User: The target is the chromosome segregation protein ParM from Serratia, possibly just one domain of it, and the binder is a nanobody.

Target sequence: MPAPSKPGRLSAIQKDVLFLLASIEARGNDRPVPVATLLQMINRVRVESVFATNFRASCHTLGARQLVNTFRNEQRHLALMLTDNGRECAALIVAKRTQVS

Starting design: QVQLVEYGGGSVQAGGYLRLSCVASGSISSINFMGWYRQAPGKERELVASITRRGWTAYADSVKGRFTISRDNAKNTVYLQMNSLKPEDTAVYYCAAFVSRGSNTFYWGQGTQVTVSS

Folding the sequences together gives this model.
């Protein structure tokens, strides 16, 4: 069986989404996270805001790559949760972003 | 609570090899990934290699093709095979484990010195 390798070709926004989802899970979250919440968190720290349409497209790409599951509530708001592959990918991102202890 | 103990550091000539091991104990079922970081004098600690629960690996560019991370789940041990060692690889190597459930917590070993002389 071939050894798994990390996915390539993730955009900075996609890496941020995976990182945030992993961090939220680490705090005990067990529910899908609304895309609007993720966008708010990302735009809080960025100089140039990410547009909602572009952000939703990036989230759908993560879904297509099977790194997240996508959900819609009764108001049809999009929400995400990591898949097992997404958690593996997020773990590599967390490892790379960790500096001095 | 996770405890990590590194083994296998030492001094070698350039072109040589070493194998580091890191034995994990405690609440190890909750570990998301384990990895090796290194810190040379006057430099910041940097990721060398990591391995996730499902076996996905990542390497620093400077060690790709020379270093291999692997895991033996039966022994709760992660290894770093370091081949074709260079003086630039001289550093203290630290094992790390990341636990995401319940908290976002890194656990660190005490470090093991690797010295590569020309």
């Amino acid at each position: 069986m071939p050894a798994p390798s990390k996915p390539g070709r993730l955009s900075a926004i996609q890496k941020d989404v995976l990182f945030l989802l992993a961090s939220i899970e680490a705090r005990g979250n067990d529910r899908p996270v609304p895309v609007a919440t993720l966008l708010q968190m990302i735009n809080r720290v960025r100089v140039e805001s990410v547009f909602a349409t572009n952000f939703r497209a990036s989230c759908h790409t993560l879904g297509a790559r099977q790194l997240v599951n996508t959900f819609r509530n009764e108001q049809r708001h999009l929400a995400l949760m990591l898949t097992d592959n997404g958690r593996e990918c997020a773990a590599l991102i967390v490892a790379k972003r960790t500096q001095v202890s | 609570q996770v405890q990590l103990v590194e083994y296998g550091g030492g001094s070698v000539q350039a072109g040589g090899y070493l194998r580091l091991s890191c034995v994990a104990s405690g609440s190890i079922s909750s570990i998301n990934f384990m990895g090796w970081y290194r810190q040379a004098p006057g430099k910041e600690r940097e990721l060398v290699a990591s391995i996730t629960r499902r076996g996905w690996t990542a390497y620093a560019d400077s060690v790709k093709g020379r270093f291999t991370i692997s895991r033996d789940n039966a022994k709760n041990t992660v290894y770093l095979q370091m081949n074709s060692l260079k003086p630039e690889d001289t550093a203290v190597y630290y094992c790390a484990a990341f636990v995401s459930r319940g908290s976002n917590t890194f656990y660190w070993g005490q470090g093991t010195q690797v010295t590569v002389s020309s």

How does this design sit on the target?

Expert: It lies mainly along the target helix spanning D84 to K96, numbering each chain sequentially without an antibody scheme. In the binder's CDR2, T52 and R54 hydrogen-bond to target E88, while W56 rests between that helix and the target's P4 to P7 loop. Binder F33, F98 and F106 cover target A91, V94, A95 and T98, and binder Y37 and G102 bond to the backbones of target A95 and A26, respectively. All structures and binding effects here are model predictions, not experimental findings.

User: What happens with T52V+W56L+S103T, in CDR2 and CDR3?

Expert: The modelled interface deteriorates against the starting design, which is the reference until a candidate betters it. No reliable pose emerges. Valine lacks the hydroxyl that bonds to target E88, and leucine offers the target loop less surface than tryptophan, but neither mutation can be singled out.

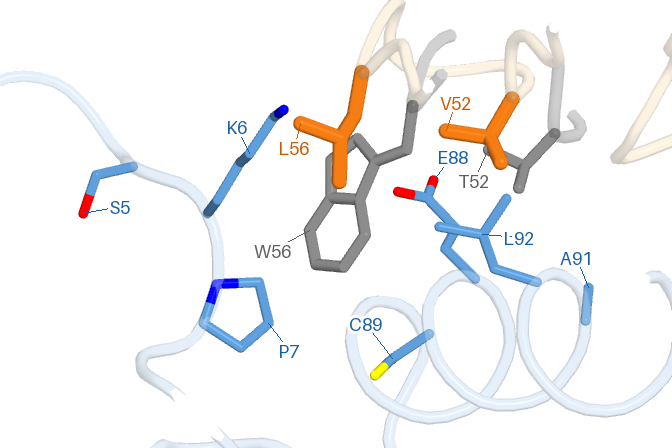
W56L and T52V are shown with old side chains gray and new ones orange, beside target K6, P7, E88 and L92 in blue. These views use one predicted model apiece and draw its polar contacts as dashes; the text goes by what most predictions agree on, which may be fewer bonds.

User: And W56N+T57L+A58Y, all in CDR2?

Expert: This candidate's modelled interface deteriorates too, and its placement is uncertain. Binder T57 and A58 only graze target K6 and L92 in the reference, so losing the broad W56 ring is a plausible cause, though the larger neighbours may contribute.

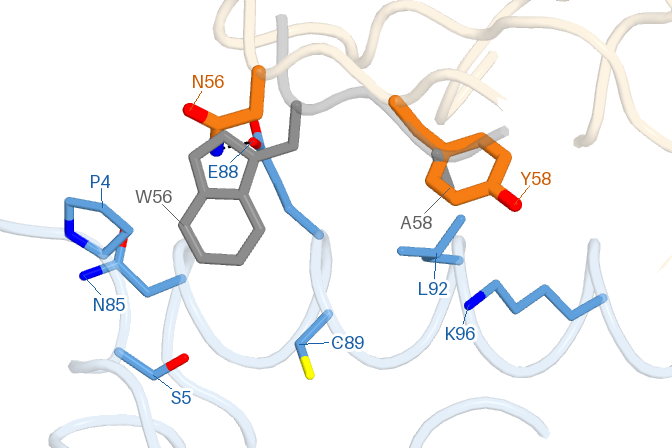
W56N and A58Y appear with target P4, N85, E88, L92 and K96.

User: What about T52M alone?

Expert: The modelled interface deteriorates, leaving no trustworthy pose. Threonine bonds to target E88 while touching L92, so its short, polar side chain probably suits this spot better than a long methionine with no hydroxyl.

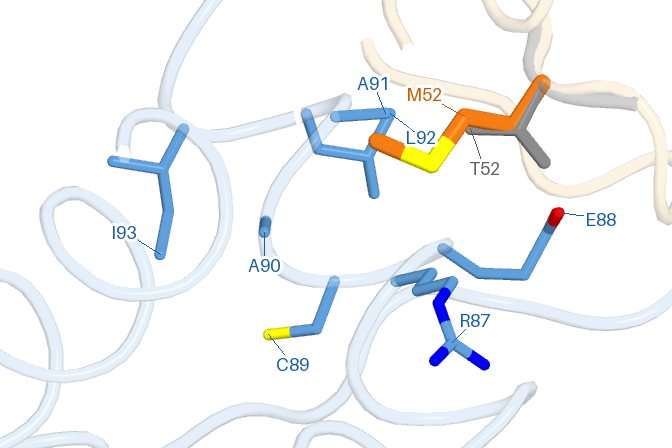
T52M is laid onto the earlier design's pose, near target E88, A91 and L92.

User: How does R53S, next door, fare?

Expert: With serine, the modelled interface deteriorates. Binder R53 only brushes target E88, and the candidate cannot be placed reliably, so contacts explain little. Lost attraction to the acidic side chain is one possibility.

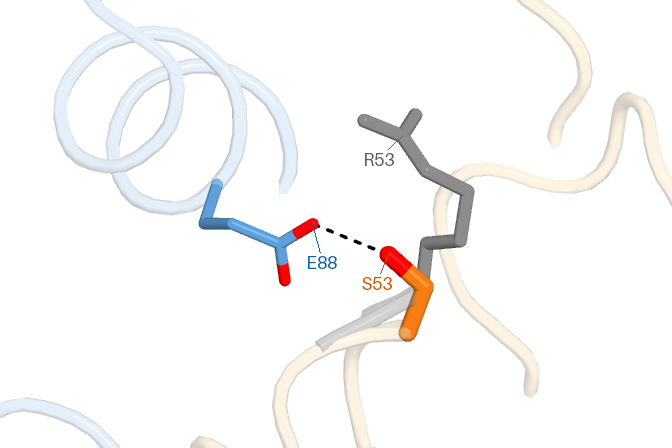
R53S is drawn beside target E88.

User: What does S50R+R54S+T57P do in CDR2?

Expert: It makes the modelled interface deteriorate, with no settled pose. Arginine might crowd target L92 and A95, which binder S50 just reaches, and proline could distort the loop that presents the R54 backbone to target E88. These effects cannot be separated.

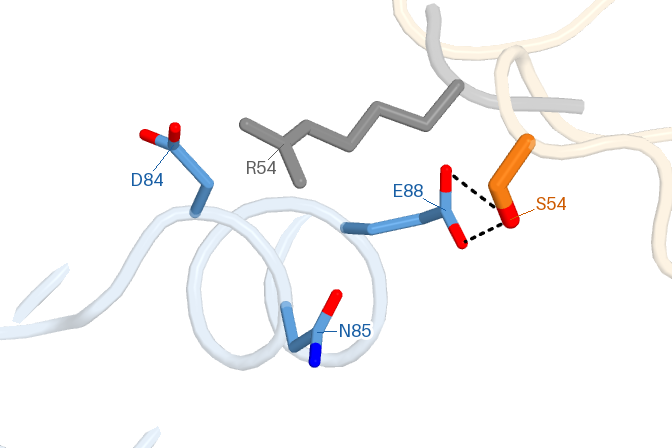
R54S is shown with target D84, N85 and E88.

User: And F33Y+G102P+S103R, across CDR1 and CDR3?

Expert: The modelled interface deteriorates, and the pose is unresolved. Tyrosine brings a hydroxyl toward the target's nonpolar A91, V94 and A95, while proline restricts a backbone that bonds to target A26. Either could hurt, as could the added arginine.

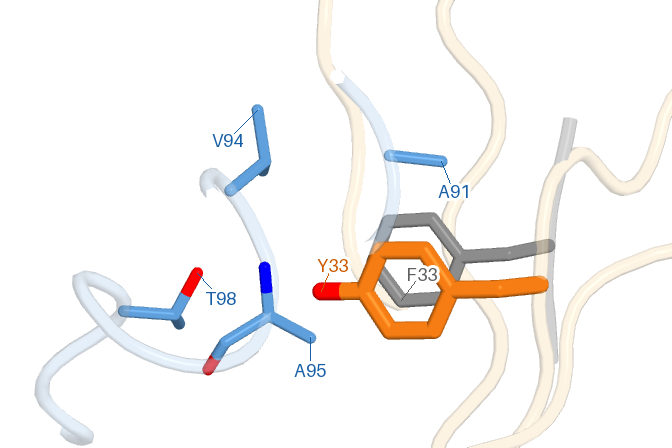
F33Y appears with target A91, V94, A95 and T98.

User: What comes of F98W in CDR3?

Expert: The modelled interface improves, and this candidate becomes the reference. Phenylalanine touches target V94, whereas tryptophan reaches A91 as well, although binder F33 gives up its V94 contact. The larger ring seems to cover this nonpolar helix face better.

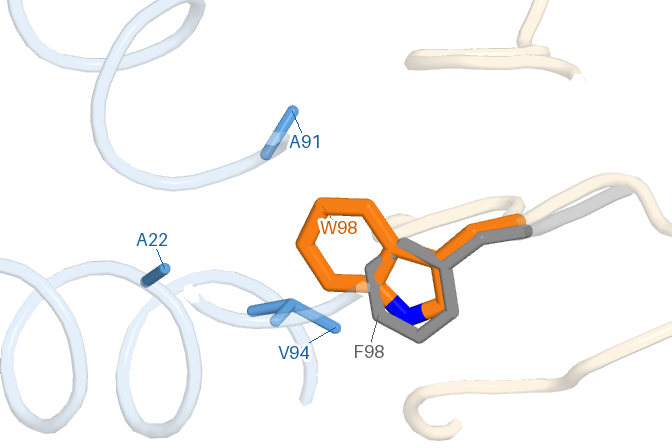
F98W is drawn with target A22, A91 and V94.

User: What if F33L is added in CDR1?

Expert: Again the modelled interface improves, so the reference now carries F33L+F98W. Leucine keeps the contacts with target A91 and A95 and adds L92, which binder W56 relinquishes. A branched aliphatic side chain may fit this surface more closely than a flat ring.

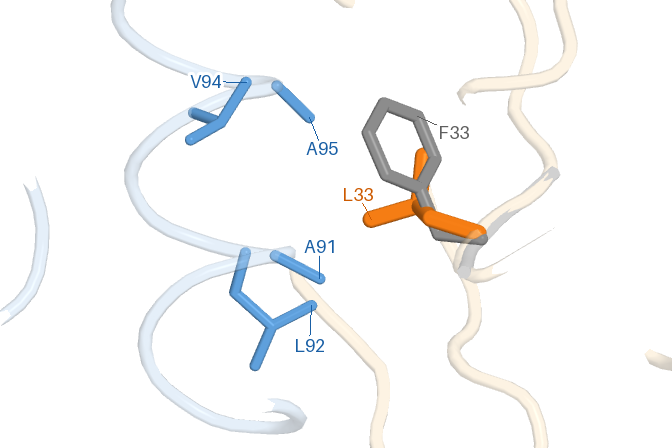
F33L is shown against target A91, L92, V94 and A95.

User: How about W56G in CDR2?

Expert: The modelled interface deteriorates sharply, and no dependable pose remains. In the reference, tryptophan bonds to the backbone of target P4 and bridges that loop to N85, E88 and C89. Glycine has no side chain to fill this space, and may also loosen CDR2.

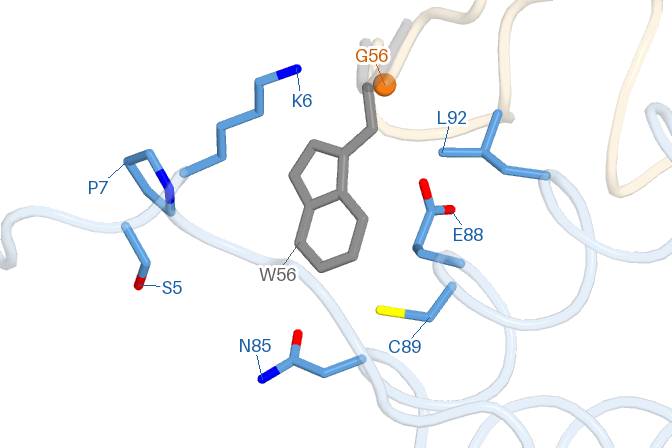
W56G appears among target S5, K6, P7, N85, E88 and C89.

User: And N32I+R53N+F106Y, one mutation in each CDR?

Expert: Here the modelled interface deteriorates greatly. Binder Y106 keeps target T98 and gains a bond to the A95 backbone, but loses V94. Binder I32 settles against target A91, while position 53 stays marginal to E88. The lost nonpolar contact or positive charge may outweigh the gains.

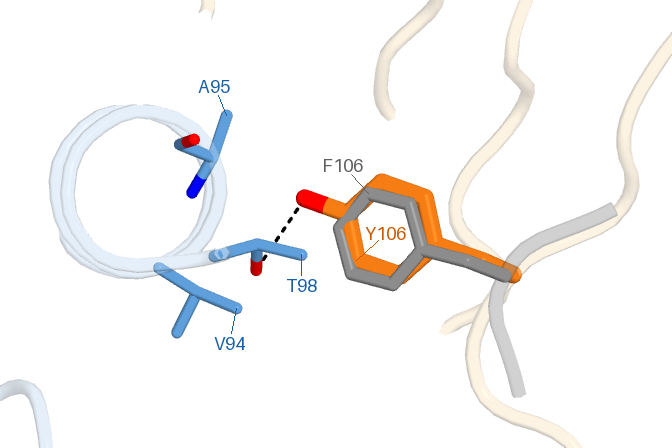
F106Y is drawn with target V94, A95 and T98.

User: What does R53Y do by itself?

Expert: The modelled interface deteriorates. Tyrosine, like arginine, only skims target E88, but binder G102 loses its backbone bond to target A26, and binder R101 approaches the like-charged target R87. Every replacement of R53 removes a positive charge, which may matter despite the slight contact.

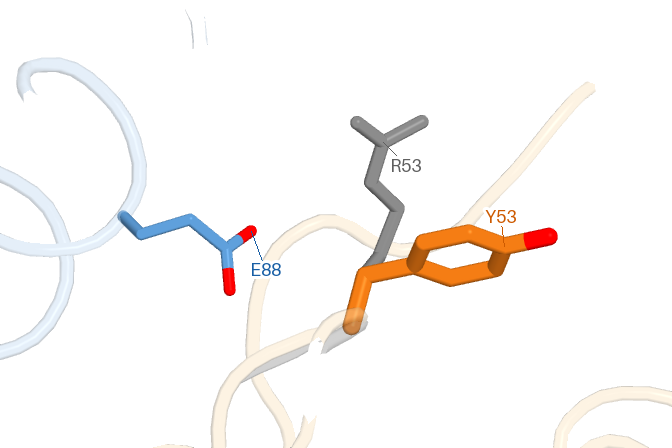
R53Y is shown next to target E88.

User: What about R54S+S100G+G102R, in CDR2 and CDR3?

Expert: The modelled interface is essentially unchanged, so the reference stays. Binder S54 loses target P4 and N85 but keeps the backbone bond to E88 and adds a side-chain bond there. Binder R102 trades the bond with target A26 for the backbones of E25 and G28, while G100 remains peripheral. Gains and losses appear to cancel.

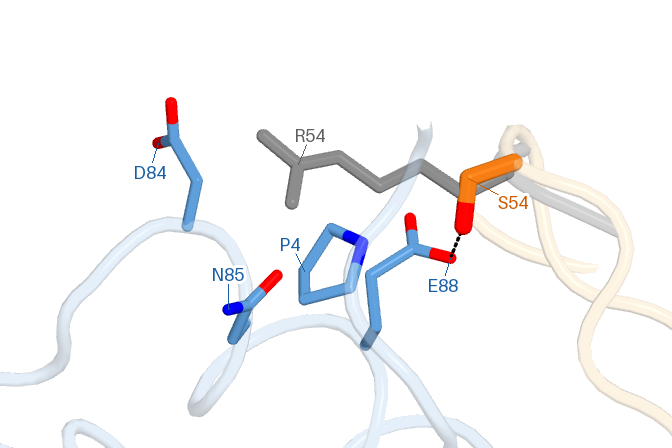
R54S appears with target P4, D84, N85 and E88.

User: And N32L in CDR1?

Expert: The modelled interface holds level, and the mutation is not kept. Binder W56 regains target L92, but both asparagine and leucine hardly reach target A91, suggesting that position 32 contributes little directly.

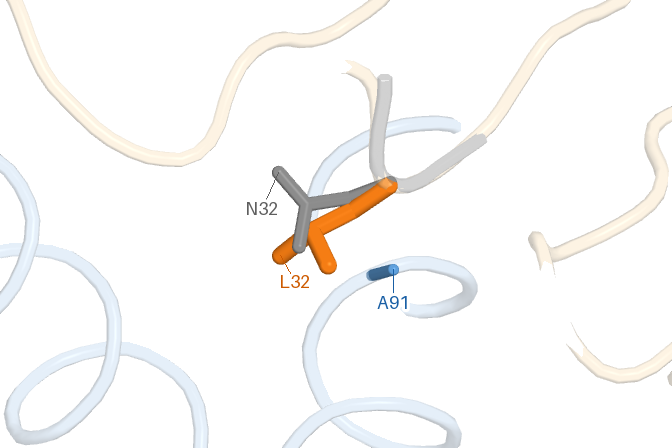
N32L is drawn beside target A91.

User: How does S50L+S100G+S103G turn out?

Expert: The modelled interface deteriorates markedly. Binder L50 presses on target L92 and A95, while binder L33 loses both and Y37 loses its bond to A95, so the added bulk probably displaces useful neighbours. The glycines may also slacken CDR3, where a backbone bond between binder S103 and target A26 disappears.

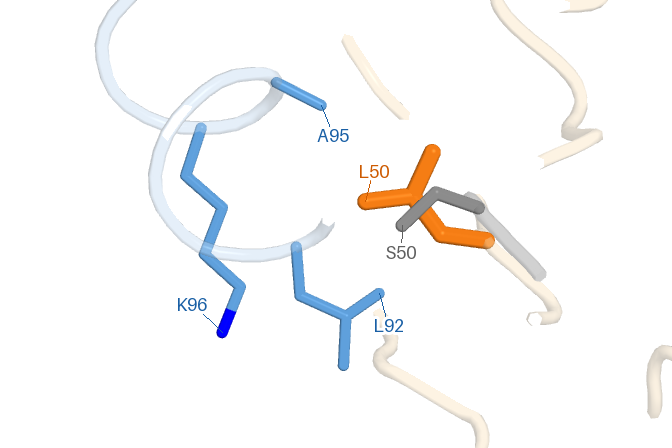
S50L is shown with target L92, A95 and K96.

User: What about S100N alone, in CDR3?

Expert: It leaves the modelled interface much the same, and the reference stands. Serine grazes target A26 and asparagine grazes E25 too, consistent with a polar swap at the rim.

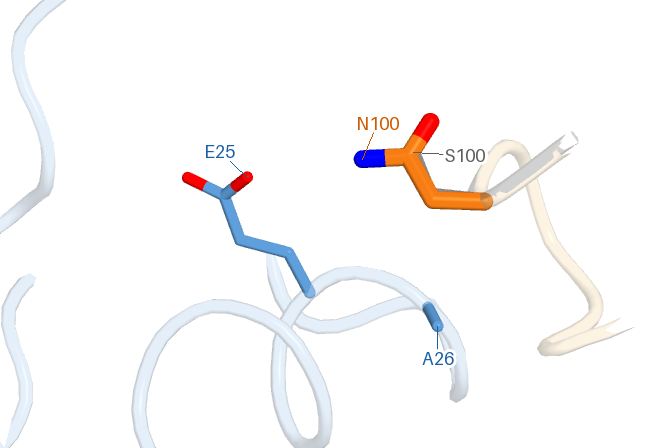
S100N appears near target E25 and A26.

User: And N32I+G102Y+N104M, in CDR1 and CDR3?

Expert: The modelled interface improves greatly, making this the reference. Binder N104 touches only target A26, whereas methionine also reaches S23 and V94, plausibly joining two helices with a flexible nonpolar side chain. Binder Y102 gives up the backbone bond to target A26, but binder R101 forms one, despite lying against the like-charged target R87. Binder I32 stays marginal to target A91, and W56 loses target P4. No mutation is tested alone, so the credit belongs to the set.

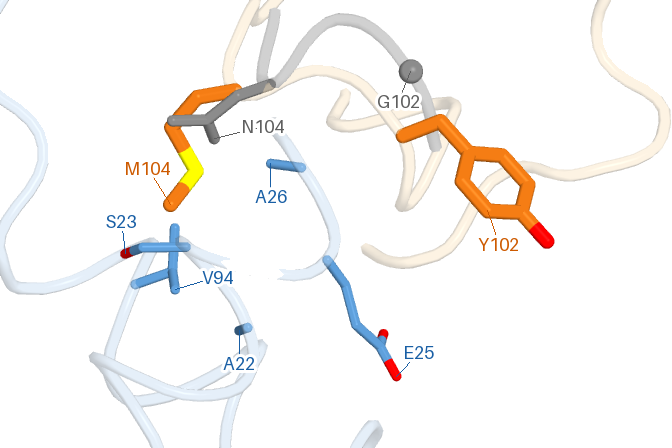
N104M and G102Y are drawn with target A22, S23, E25, A26 and V94.

User: Which design is best overall?

Expert: The one carrying N32I+F33L+F98W+G102Y+N104M, whose modelled interface is confidently placed and far better than the starting one.

Final sequence: QVQLVEYGGGSVQAGGYLRLSCVASGSISSIILMGWYRQAPGKERELVASITRRGWTAYADSVKGRFTISRDNAKNTVYLQMNSLKPEDTAVYYCAAWVSRYSMTFYWGQGTQVTVSS

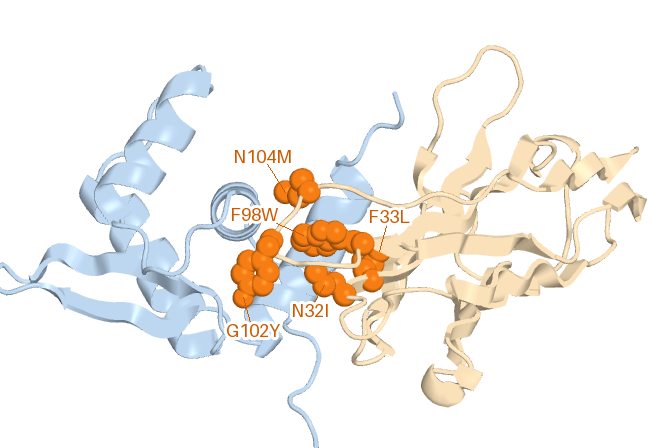
The whole final complex shows the target in pale blue and the binder in pale orange, with side chains that differ from the start as orange spheres.

User: What does this target want from a binder?

Expert: The predictions favor nonpolar cover for target A91, L92, V94 and A95, supplied by binder leucine at 33, tryptophan at 98 and phenylalanine at 106. Methionine at 104, alongside its companion mutations, extends that cover toward target S23 and A26. In CDR2, they favor tryptophan at 56 between the target's loop and helix, threonine at 52 bonding to target E88, and arginine at 53. Hydrogen bonds from binder Y37 and CDR3 to the backbones of target A95 and A26 complete the site.

They disfavor shrinking W56, putting a long side chain at 52 or swapping R53 for a neutral residue. Bulk at 50, prolines at 57 or 102 and tyrosines at 33 or 106 also look best avoided, though that evidence comes only from combined mutations.